# Side-chain swaps in a minibinder against a Trebonia protein

The target is the GYD domain-containing protein from Trebonia sp.

Target sequence: MSTYLYHLVQTPATLAKLIAAPEDRRQTIEPIYKAVGGSVLGFWYGVGGTDVYVLGDLPDDVVATALATRVTSSGAFSSVTTTKLLTVADMLTALGGSAATAAYRAPGEPA

Starting binder sequence: SLMEEVRRMAEELKPDGNPAVDVILAVLEAMEMAEGYDPKKERRTLKTMKKYLEELLEERAKQ

Backbone model:
């Protein structure tokens, strides 16, 4: 289980359809996440209405990529960007690993 | 296999037009095409998909 942020840019055609028939897109996508063992943590629009941000948990990178590519292939968005996120705990673990590489000596440094 | 069971159930439900079923089919295809596919690693996800599809089939049968 990992946390992913999707950034989606709606096309003018998608916006025209939503103006004609408004819908709660968060309610539409929550069952999709549930079906693959994930959950939606947040759903926002950027001011101006073209940008969509979806934060959620998904089982792994393959599932997250399959979802992103399925959404991209729909043609509703001109851009779909996926960002895999680290927790604070993950970052602290990574920083601990960098400190452990203190055994790595740059050329010319004392032992 | 568990993957074959999930695919069969999803294909039966595909004509209903549920977007979650379309995503399940896309995920199954990605799992099958992945190099080094490991059904043990994907088992929990496949069981979750199966449970979701079983619930949809049960709801359809009540109607």
């Amino acid at each position: 289980m990992s946390t992913y942020l999707y950034h989606l840019v709606q096309t003018p055609a998608t916006l025209a359809k939503l103006i004609a028939a408004p819908e709660d897109r968060r309610q539409t996508i929550e069952p999709i996440y549930k079906a693959v063992g994930g959950s939606v943590l947040g759903f926002w629009y950027g001011v101006g209405g073209t940008d969509v941000y979806v934060l959620g948990d998904l089982p792994d990178d393959v599932v997250a990529t399959a979802l992103a590519t399925r959404v991209t292939s729909s043609g509703a968005f001109s851009s779909v960007t996926t960002t895999k996120l680290l927790t604070v705990a993950d970052m602290l673990t990574a920083l601990g690993g960098s400190a452990a590489t203190a055994a790595y000596r740059a050329p010319g440094e004392p032992a | 296999s568990l993957m074959e069971e999930v695919r069969r159930m999803a294909e039966e439900l595909k004509p209903d037009g549920n977007p979650a079923v379309d995503v399940i089919l896309a995920v199954l295809e990605a799992m099958e095409m992945a190099e080094g596919y490991d059904p043990k690693k994907e088992r929990r996800t496949l069981k979750t998909m199966k449970k979701y599809l079983e619930e949809l089939l049960e709801e359809r049968a009540k109607q």

All structures and binding effects here are computed predictions, and none has been tested by experiment.

## 1. Threonine 45 to isoleucine

Q: The starting binder, the first baseline, has no reliable placement on the target, so the partners of its Thr45 in helix 3 are unknown. With isoleucine there, does it hold on as well?

A: Yes, and far better, by prediction. The binder settles into place with Ile45 against target Pro59, probably because a nonpolar side chain suits the proline ring. This mutant becomes the baseline.

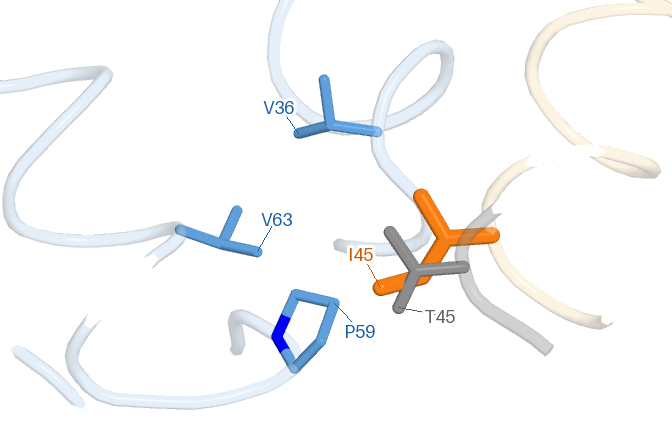
Threonine 45 (gray) to isoleucine (orange), with target Val36, Pro59 and Val63 in blue. In every panel, a dashed line is a polar contact in that particular model; only those that persist from model to model count as bonds in the text.

## 2. Methionine 49 to leucine

Q: Binder Met49, in helix 3, only grazes target Ala35 and Val36. What's the verdict on leucine?

A: Very unfavorable: predicted binding is much weaker, and the binder's placement becomes uncertain. Methionine's flexible, unbranched chain may fit where a branched one cannot. Met49 stays.

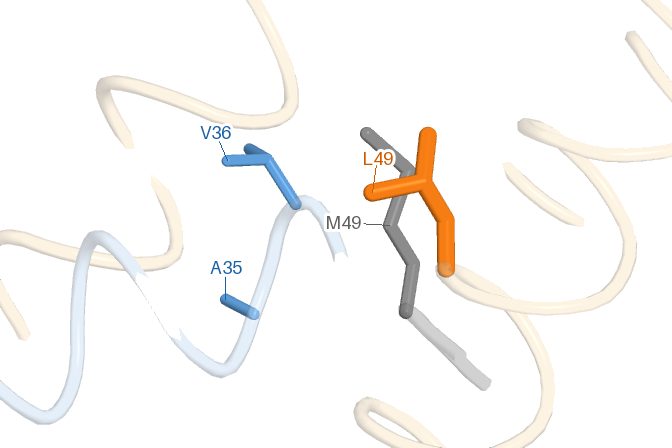
Methionine 49 to leucine, with target Ala35 and Val36.

## 3. Alanine 30 to methionine, threonine 48 to tyrosine

Q: Binder Ala30 in helix 2 brushes target Val62 and Ala66, while Thr48 in helix 3 rests on target Gly37. Do methionine and tyrosine undermine the baseline?

A: Yes, they weaken predicted binding, and both are dropped. Met30 lies against target Val62 and Val63, and Tyr48 still meets Gly37. The added bulk may fit poorly, but either swap could be responsible.

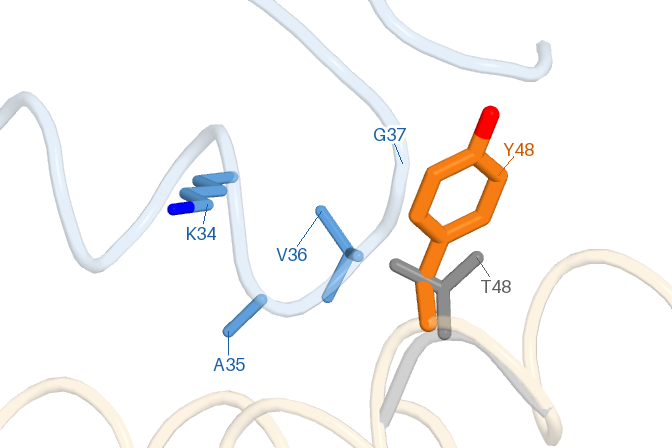
Threonine 48 to tyrosine, with target Lys34, Ala35, Val36 and Gly37.

## 4. Alanine 20 to leucine, alanine 30 to valine

Q: In binder helix 2, Ala20 sits against target Ile32, and Ala30 skims target Val62 and Ala66. Up, down or flat: where do leucine and valine take binding?

A: Sharply down, in the prediction, with no dependable bound arrangement. The helix may need small side chains to approach closely, though the swaps are not separated. Both alanines stay.

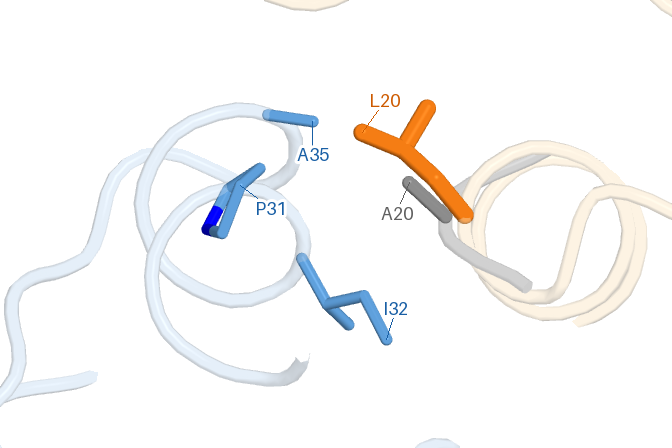
Alanine 20 to leucine, with target Pro31, Ile32 and Ala35.

## 5. Valine 23 to phenylalanine

Q: Binder Val23, in helix 2, contacts target Ile32, Leu67 and Arg70. Does the phenylalanine mutant hold on as well?

A: Yes, it is predicted to hold better, and it becomes the baseline. Phe23 keeps those partners and adds target Val36, Val63 and Ala66, apparently filling a hydrophobic pocket more completely. Binder Pro19, Ala20 and Ala26 gain contact with target Ile32, Pro31 and Arg70, respectively. Meanwhile, binder Asp22 loses its packing and salt bridge with Arg70, and binder Val27 leaves Val36.

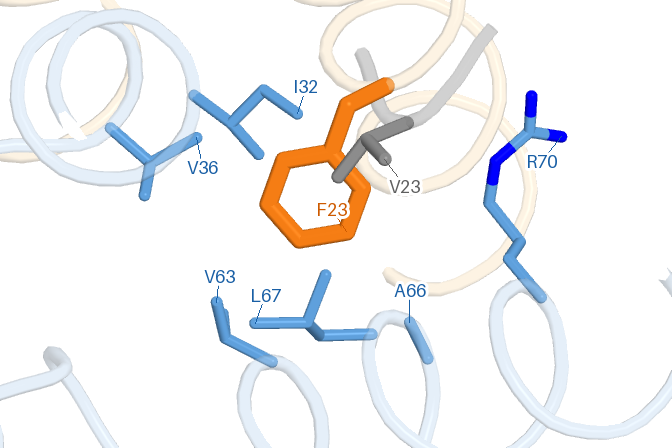
Valine 23 to phenylalanine, with target Ile32, Val36, Val63, Ala66, Leu67 and Arg70.

## 6. Tyrosine 37 to valine

Q: From a binder loop, Tyr37 lies against target Asp60 and Val62 and hydrogen-bonds to Asp60. What's the verdict on valine?

A: Very unfavorable: much weaker modeled binding. Val37 makes no lasting target contact, probably because it lacks both the ring's reach and the hydroxyl. Tyr37 stays.

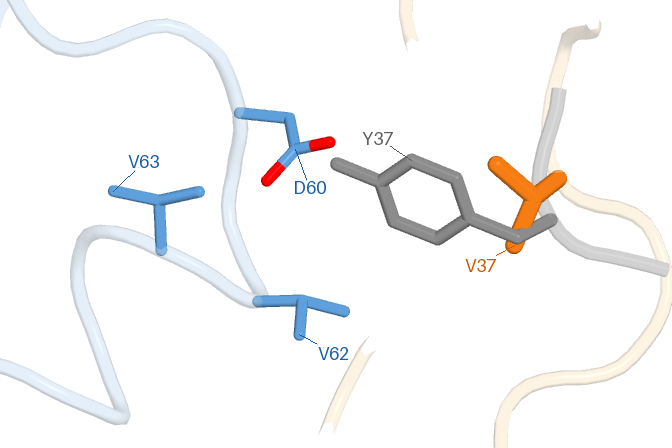
Tyrosine 37 to valine, with target Asp60, Val62 and Val63.

## 7. Proline 19 to lysine, phenylalanine 23 to valine

Q: In binder helix 2, Pro19 meets target Ile32, and Phe23 fills the pocket. Do lysine and a return to valine undermine the baseline?

A: Yes, predicted binding falls, and neither is kept. Lys19 only grazes Ile32, while Val23 cannot reach target Val36, Val63 or Ala66. Given mutant 5, losing the ring probably contributes; lysine's share is unclear.

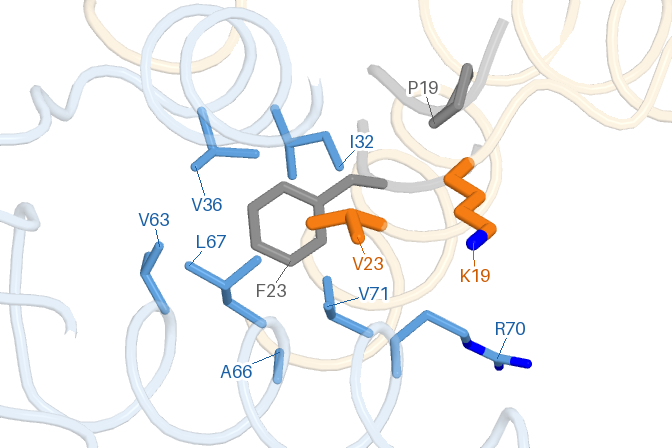
Phenylalanine 23 to valine and proline 19 to lysine, with target residues including Ile32, Val36, Leu67 and Arg70.

## 8. Proline 19 to phenylalanine

Q: Binder Pro19 leans on target Ile32 near the start of helix 2. Does phenylalanine send binding up, down or flat?

A: Far down, as computed. Phe19 touches target Ile32, Arg70 and Val71, while binder Phe23 loses Arg70. These contacts do not readily explain the drop; proline's rigid ring may help start the helix. Pro19 stays.

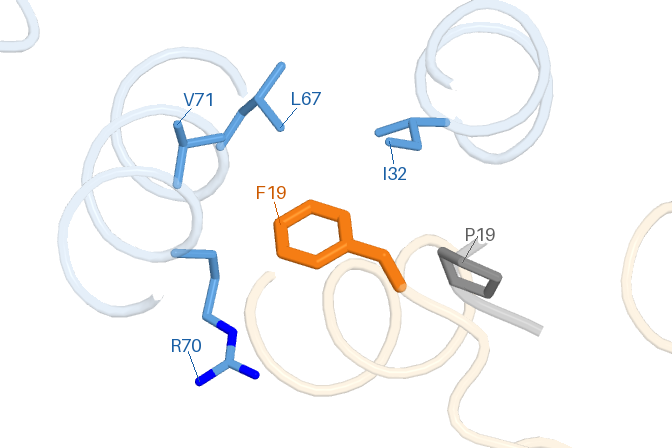
Proline 19 to phenylalanine, with target Ile32, Leu67, Arg70 and Val71.

## 9. Tyrosine 52 to arginine

Q: Binder Tyr52, in helix 3, covers target Ala35. Does the arginine mutant keep the same grip?

A: No, its predicted grip is weaker, and it is set aside. Arg52 still meets Ala35, and binder Phe23 loses target Arg70. A flat ring may cover alanine's methyl group better than a flexible, charged chain does.

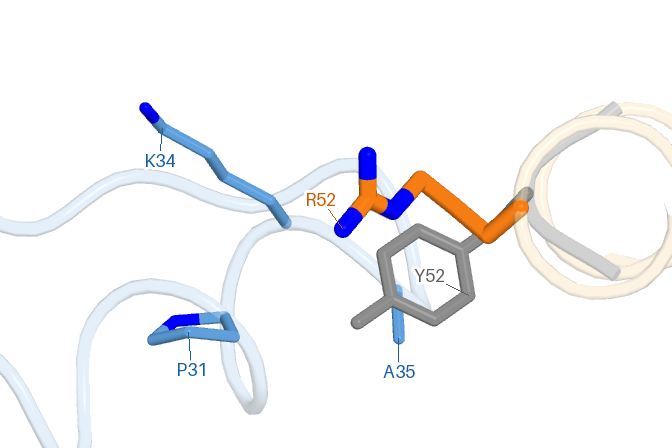
Tyrosine 52 to arginine, with target Pro31, Lys34 and Ala35.

## 10. Methionine 49 to phenylalanine, tyrosine 52 to lysine

Q: Binder Met49 lightly touches target Ala35 and Val36, and binder Tyr52 rests on Ala35. What's the verdict on phenylalanine and lysine together?

A: Very unfavorable: expected binding is much weaker, with no trustworthy placement. Crowding at 49 or the lost ring at 52 could each contribute. The baseline stands.

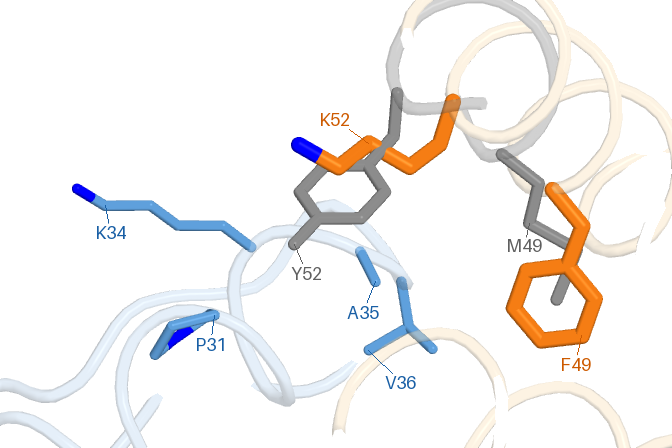
Methionine 49 to phenylalanine and tyrosine 52 to lysine, with target Pro31, Lys34, Ala35 and Val36.

## 11. Aspartate 22 to glutamine, isoleucine 24 to leucine

Q: In binder helix 2, Asp22 just reaches target Arg70, and Ile24 presses on target Ala35. Do glutamine and leucine undermine the baseline?

A: Yes, modeled binding weakens, so both are discarded. Gln22 brushes Arg70, and Leu24 only skims target Ala35 and Val36. Looser packing or the lost negative charge may be the cost, even though binder Val27 regains Val36 and binder Glu55 forms a salt bridge with target Lys34.

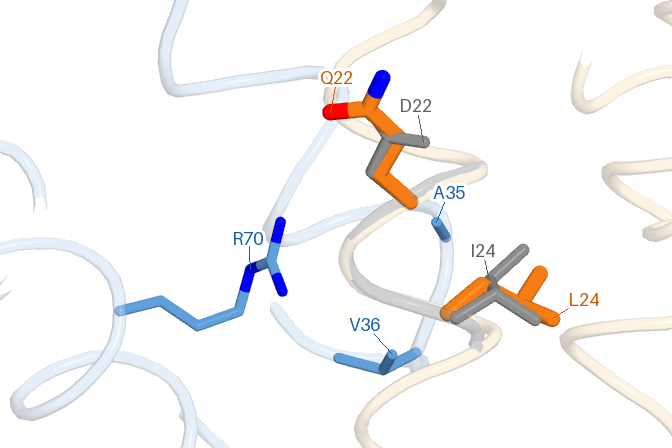
Isoleucine 24 to leucine and aspartate 22 to glutamine, with target Ala35, Val36 and Arg70.

## 12. Phenylalanine 23 to tyrosine

Q: Binder Phe23 nestles among target Ile32, Val36, Val63, Ala66, Leu67 and Arg70. With tyrosine, is binding up, down or flat?

A: Down, by prediction. Tyr23 hydrogen-bonds to the backbone of Val63 but no longer packs against Val63 or Arg70, and binder Ala20 loses target Pro31. The bond probably does not repay the cost of burying a hydroxyl. Phe23 stays.

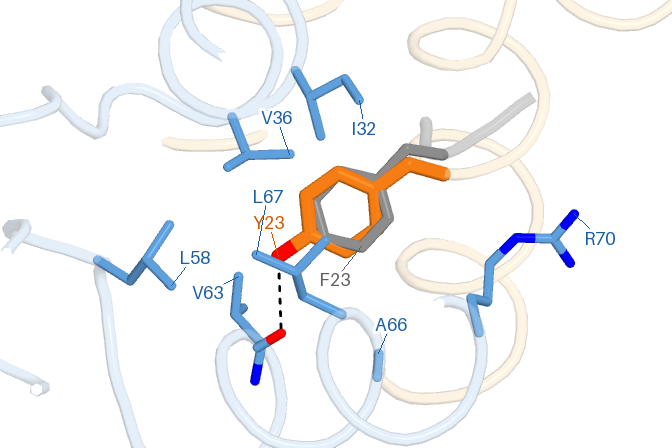
Phenylalanine 23 to tyrosine, with target residues including Ile32, Val36, Val63 and Leu67.

## 13. Aspartate 22 to tryptophan

Q: Binder Asp22 makes only glancing contact with target Arg70. Does the tryptophan mutant hold on as well?

A: No, it is predicted to hold far less well. Trp22 lies against Arg70, while binder Phe23 and Ala26 both lose that partner. The swap removes a complementary charge, and its bulk may displace the arginine. Asp22 stays.

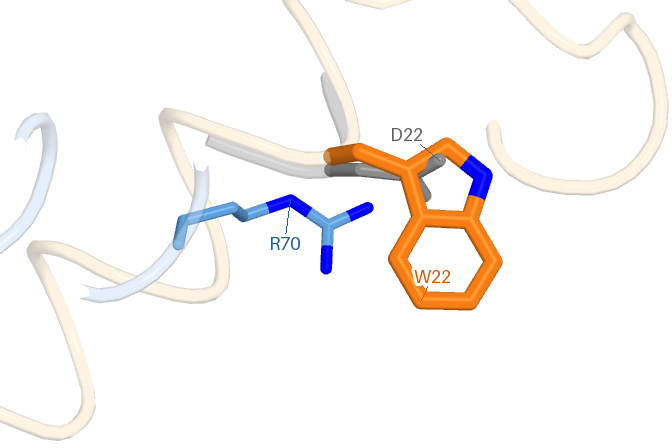
Aspartate 22 to tryptophan, with target Arg70.

## 14. Threonine 48 to histidine, methionine 49 to leucine

Q: Binder Thr48 sits on target Gly37, and binder Met49 grazes target Ala35 and Val36. What's the verdict on histidine and leucine?

A: Very unfavorable: computed binding is much weaker, and neither is kept. His48 retains Gly37 and Leu49 presses more firmly on Ala35 and Val36, but binder Pro19, Phe23 and Ala26 lose target Ile32, Val63 and Arg70, respectively. Helix 2 may be nudged out of position. Mutant 2 makes leucine a suspect without clearing histidine.

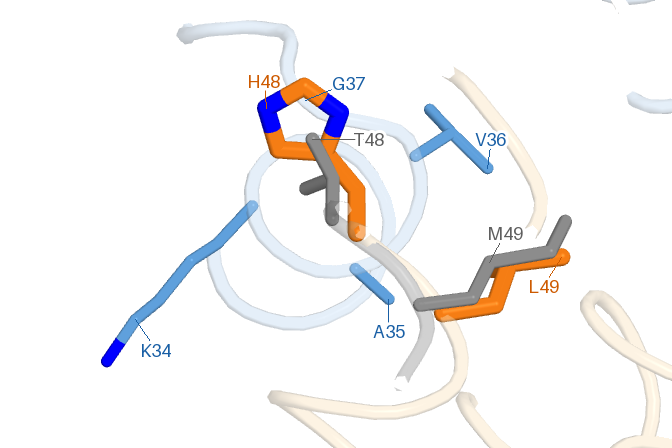
Threonine 48 to histidine and methionine 49 to leucine, with target Lys34, Ala35, Val36 and Gly37.

## 15. Alanine 26 to aspartate, tyrosine 52 to phenylalanine

Q: Binder Ala26 in helix 2 contacts target Arg70, and Tyr52 in helix 3 contacts target Ala35. Do aspartate and phenylalanine undermine the baseline?

A: No, they build on it: predicted binding improves, and both join the baseline. Asp26 forms a salt bridge with Arg70, and Phe52 spreads across target Pro31, Lys34 and Ala35. Binder Glu55 pairs with Lys34, while binder Phe23 gives up Arg70. Charge pairing and broader ring packing are both plausible causes, and neither swap is tested alone.

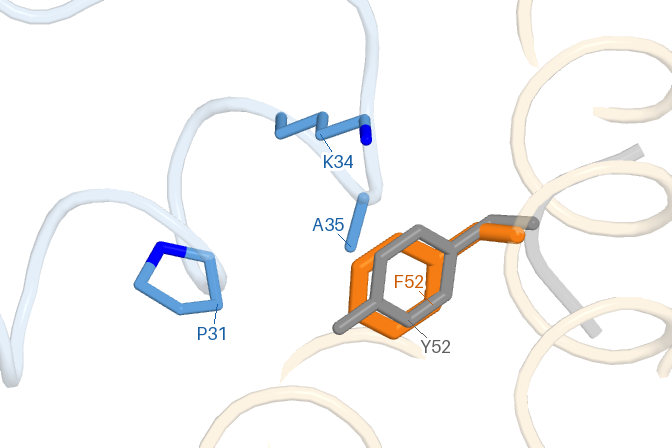
Tyrosine 52 to phenylalanine, with target Pro31, Lys34 and Ala35.

## 16. Glutamate 42 to arginine

Q: Binder Glu42, in helix 3, has no persistent target partner. Up, down or flat with arginine?

A: Essentially flat, as modeled. Arg42 finds no partner either, which likely explains why reversing the charge matters little. The baseline is unchanged.

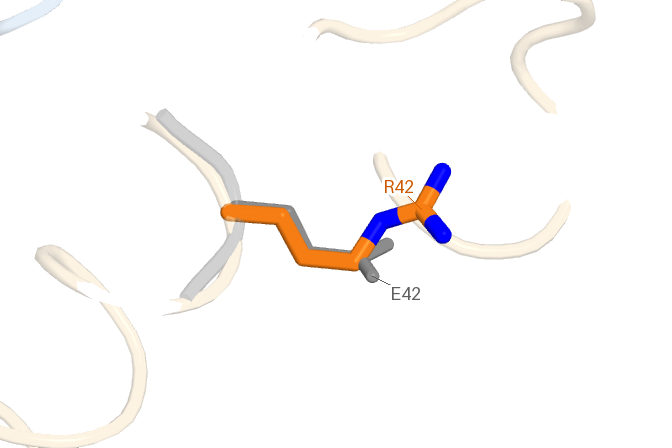
Glutamate 42 to arginine, with no target residue near enough to draw.

## 17. Arginine 8 to glutamate

Q: Binder Arg8, in helix 1, makes no stable contact with the target. Does the glutamate mutant hold on as well?

A: Yes, about as well, by prediction. Glu8 also stays clear, probably too distant for its charge to count. The swap is not carried forward.

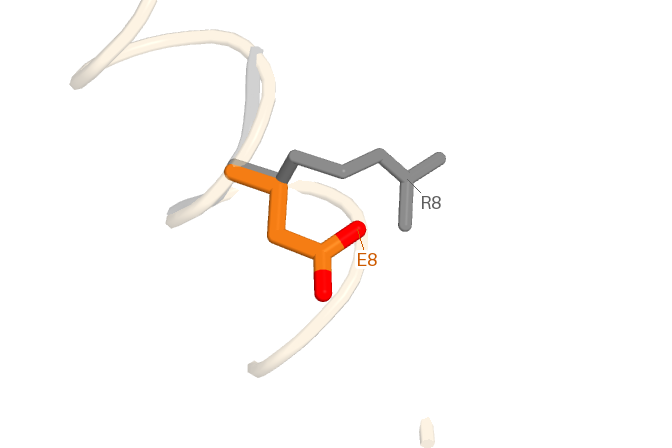
Arginine 8 to glutamate, with no target residue close enough to show.

## 18. Phenylalanine 23 to tryptophan

Q: Binder Phe23 now contacts target Ile32, Val36, Val63, Ala66 and Leu67. What's the verdict on tryptophan?

A: Very unfavorable: much weaker predicted binding. Trp23 trades Val63 and Ala66 for target Tyr33 and Leu58, while binder Pro19 loses Ile32 and binder Phe52 loses target Lys34. The larger ring probably fits only by unsettling the surrounding interface. Phe23 stays.

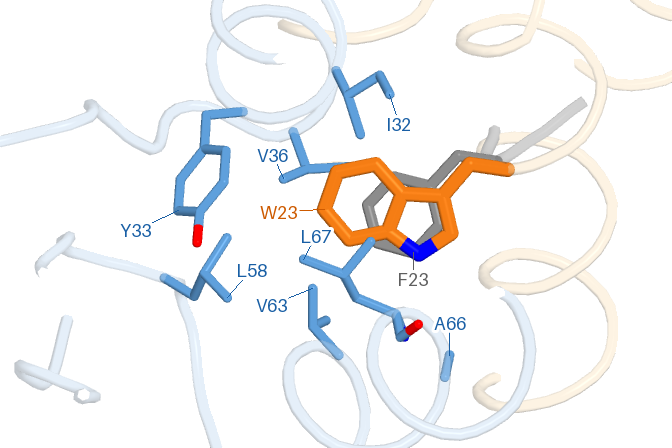
Phenylalanine 23 to tryptophan, with target residues including Ile32, Tyr33, Leu58, Val63 and Ala66.

## 19. Lysine 47 to arginine

Q: Binder Lys47, in helix 3, does not consistently touch the target. Does arginine undermine the baseline?

A: No, predicted binding roughly keeps pace. Arg47 preserves the charge and also stays off the interface, so presumably little changes. Lys47 remains.

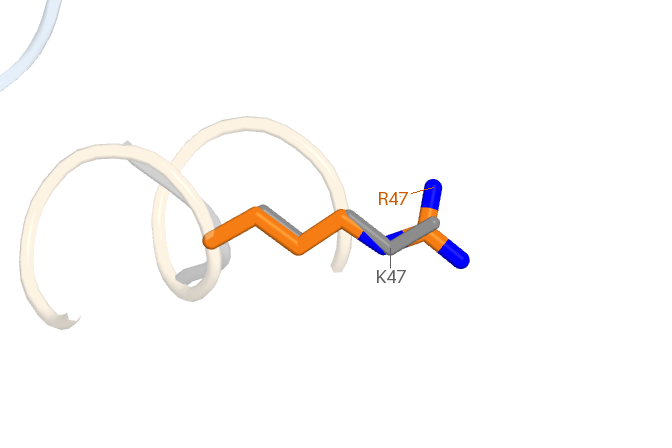
Lysine 47 to arginine, with no target residue near enough to appear.

## What the predictions favor

The best design is mutant 15, predicted to bind far better than the start, with a confidently modeled interface. It carries threonine 45 to isoleucine, valine 23 to phenylalanine, alanine 26 to aspartate and tyrosine 52 to phenylalanine.

Final binder sequence: SLMEEVRRMAEELKPDGNPAVDFILDVLEAMEMAEGYDPKKERRILKTMKKFLEELLEERAKQ

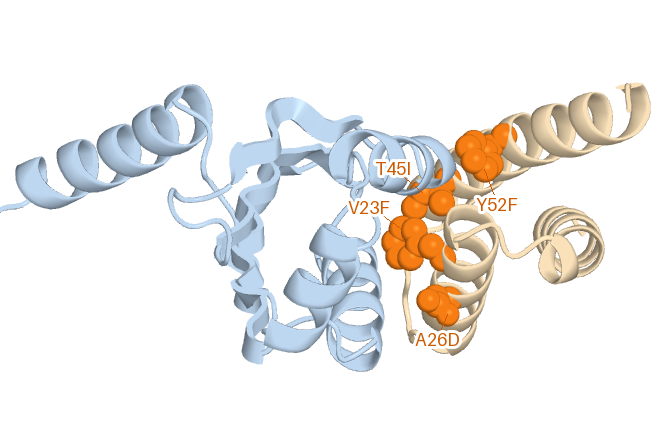
The whole final complex, with the target pale blue, the binder pale orange and side chains that differ from the start as orange spheres.

The predictions favor a closely fitted hydrophobic face on binder helices 2 and 3. Position 23 prefers phenylalanine in the pocket of target Ile32, Val36, Val63, Ala66 and Leu67, where valine seems too small, tyrosine too polar and tryptophan too large. Position 45 prefers nonpolar isoleucine against target Pro59. Binder Pro19, Ala20, Ile24, Val27 and Thr48 complete the packing, along with an aromatic ring at 52 over target Ala35.

Around that face, the favored design offers polar partners. Binder Tyr37 hydrogen-bonds to target Asp60, while binder Lys41, Asp26 and Glu55 form salt bridges with target Asp60, Arg70 and Lys34, respectively, though no mutant isolates the value of those bridges.

The predictions argue against bulky rings at binder positions 19 and 22, shortening Tyr37, a positive charge at 52, and replacing Met49, however light its contact looks. Swaps away from the interface, at 8, 42 and 47, offer no expected gain.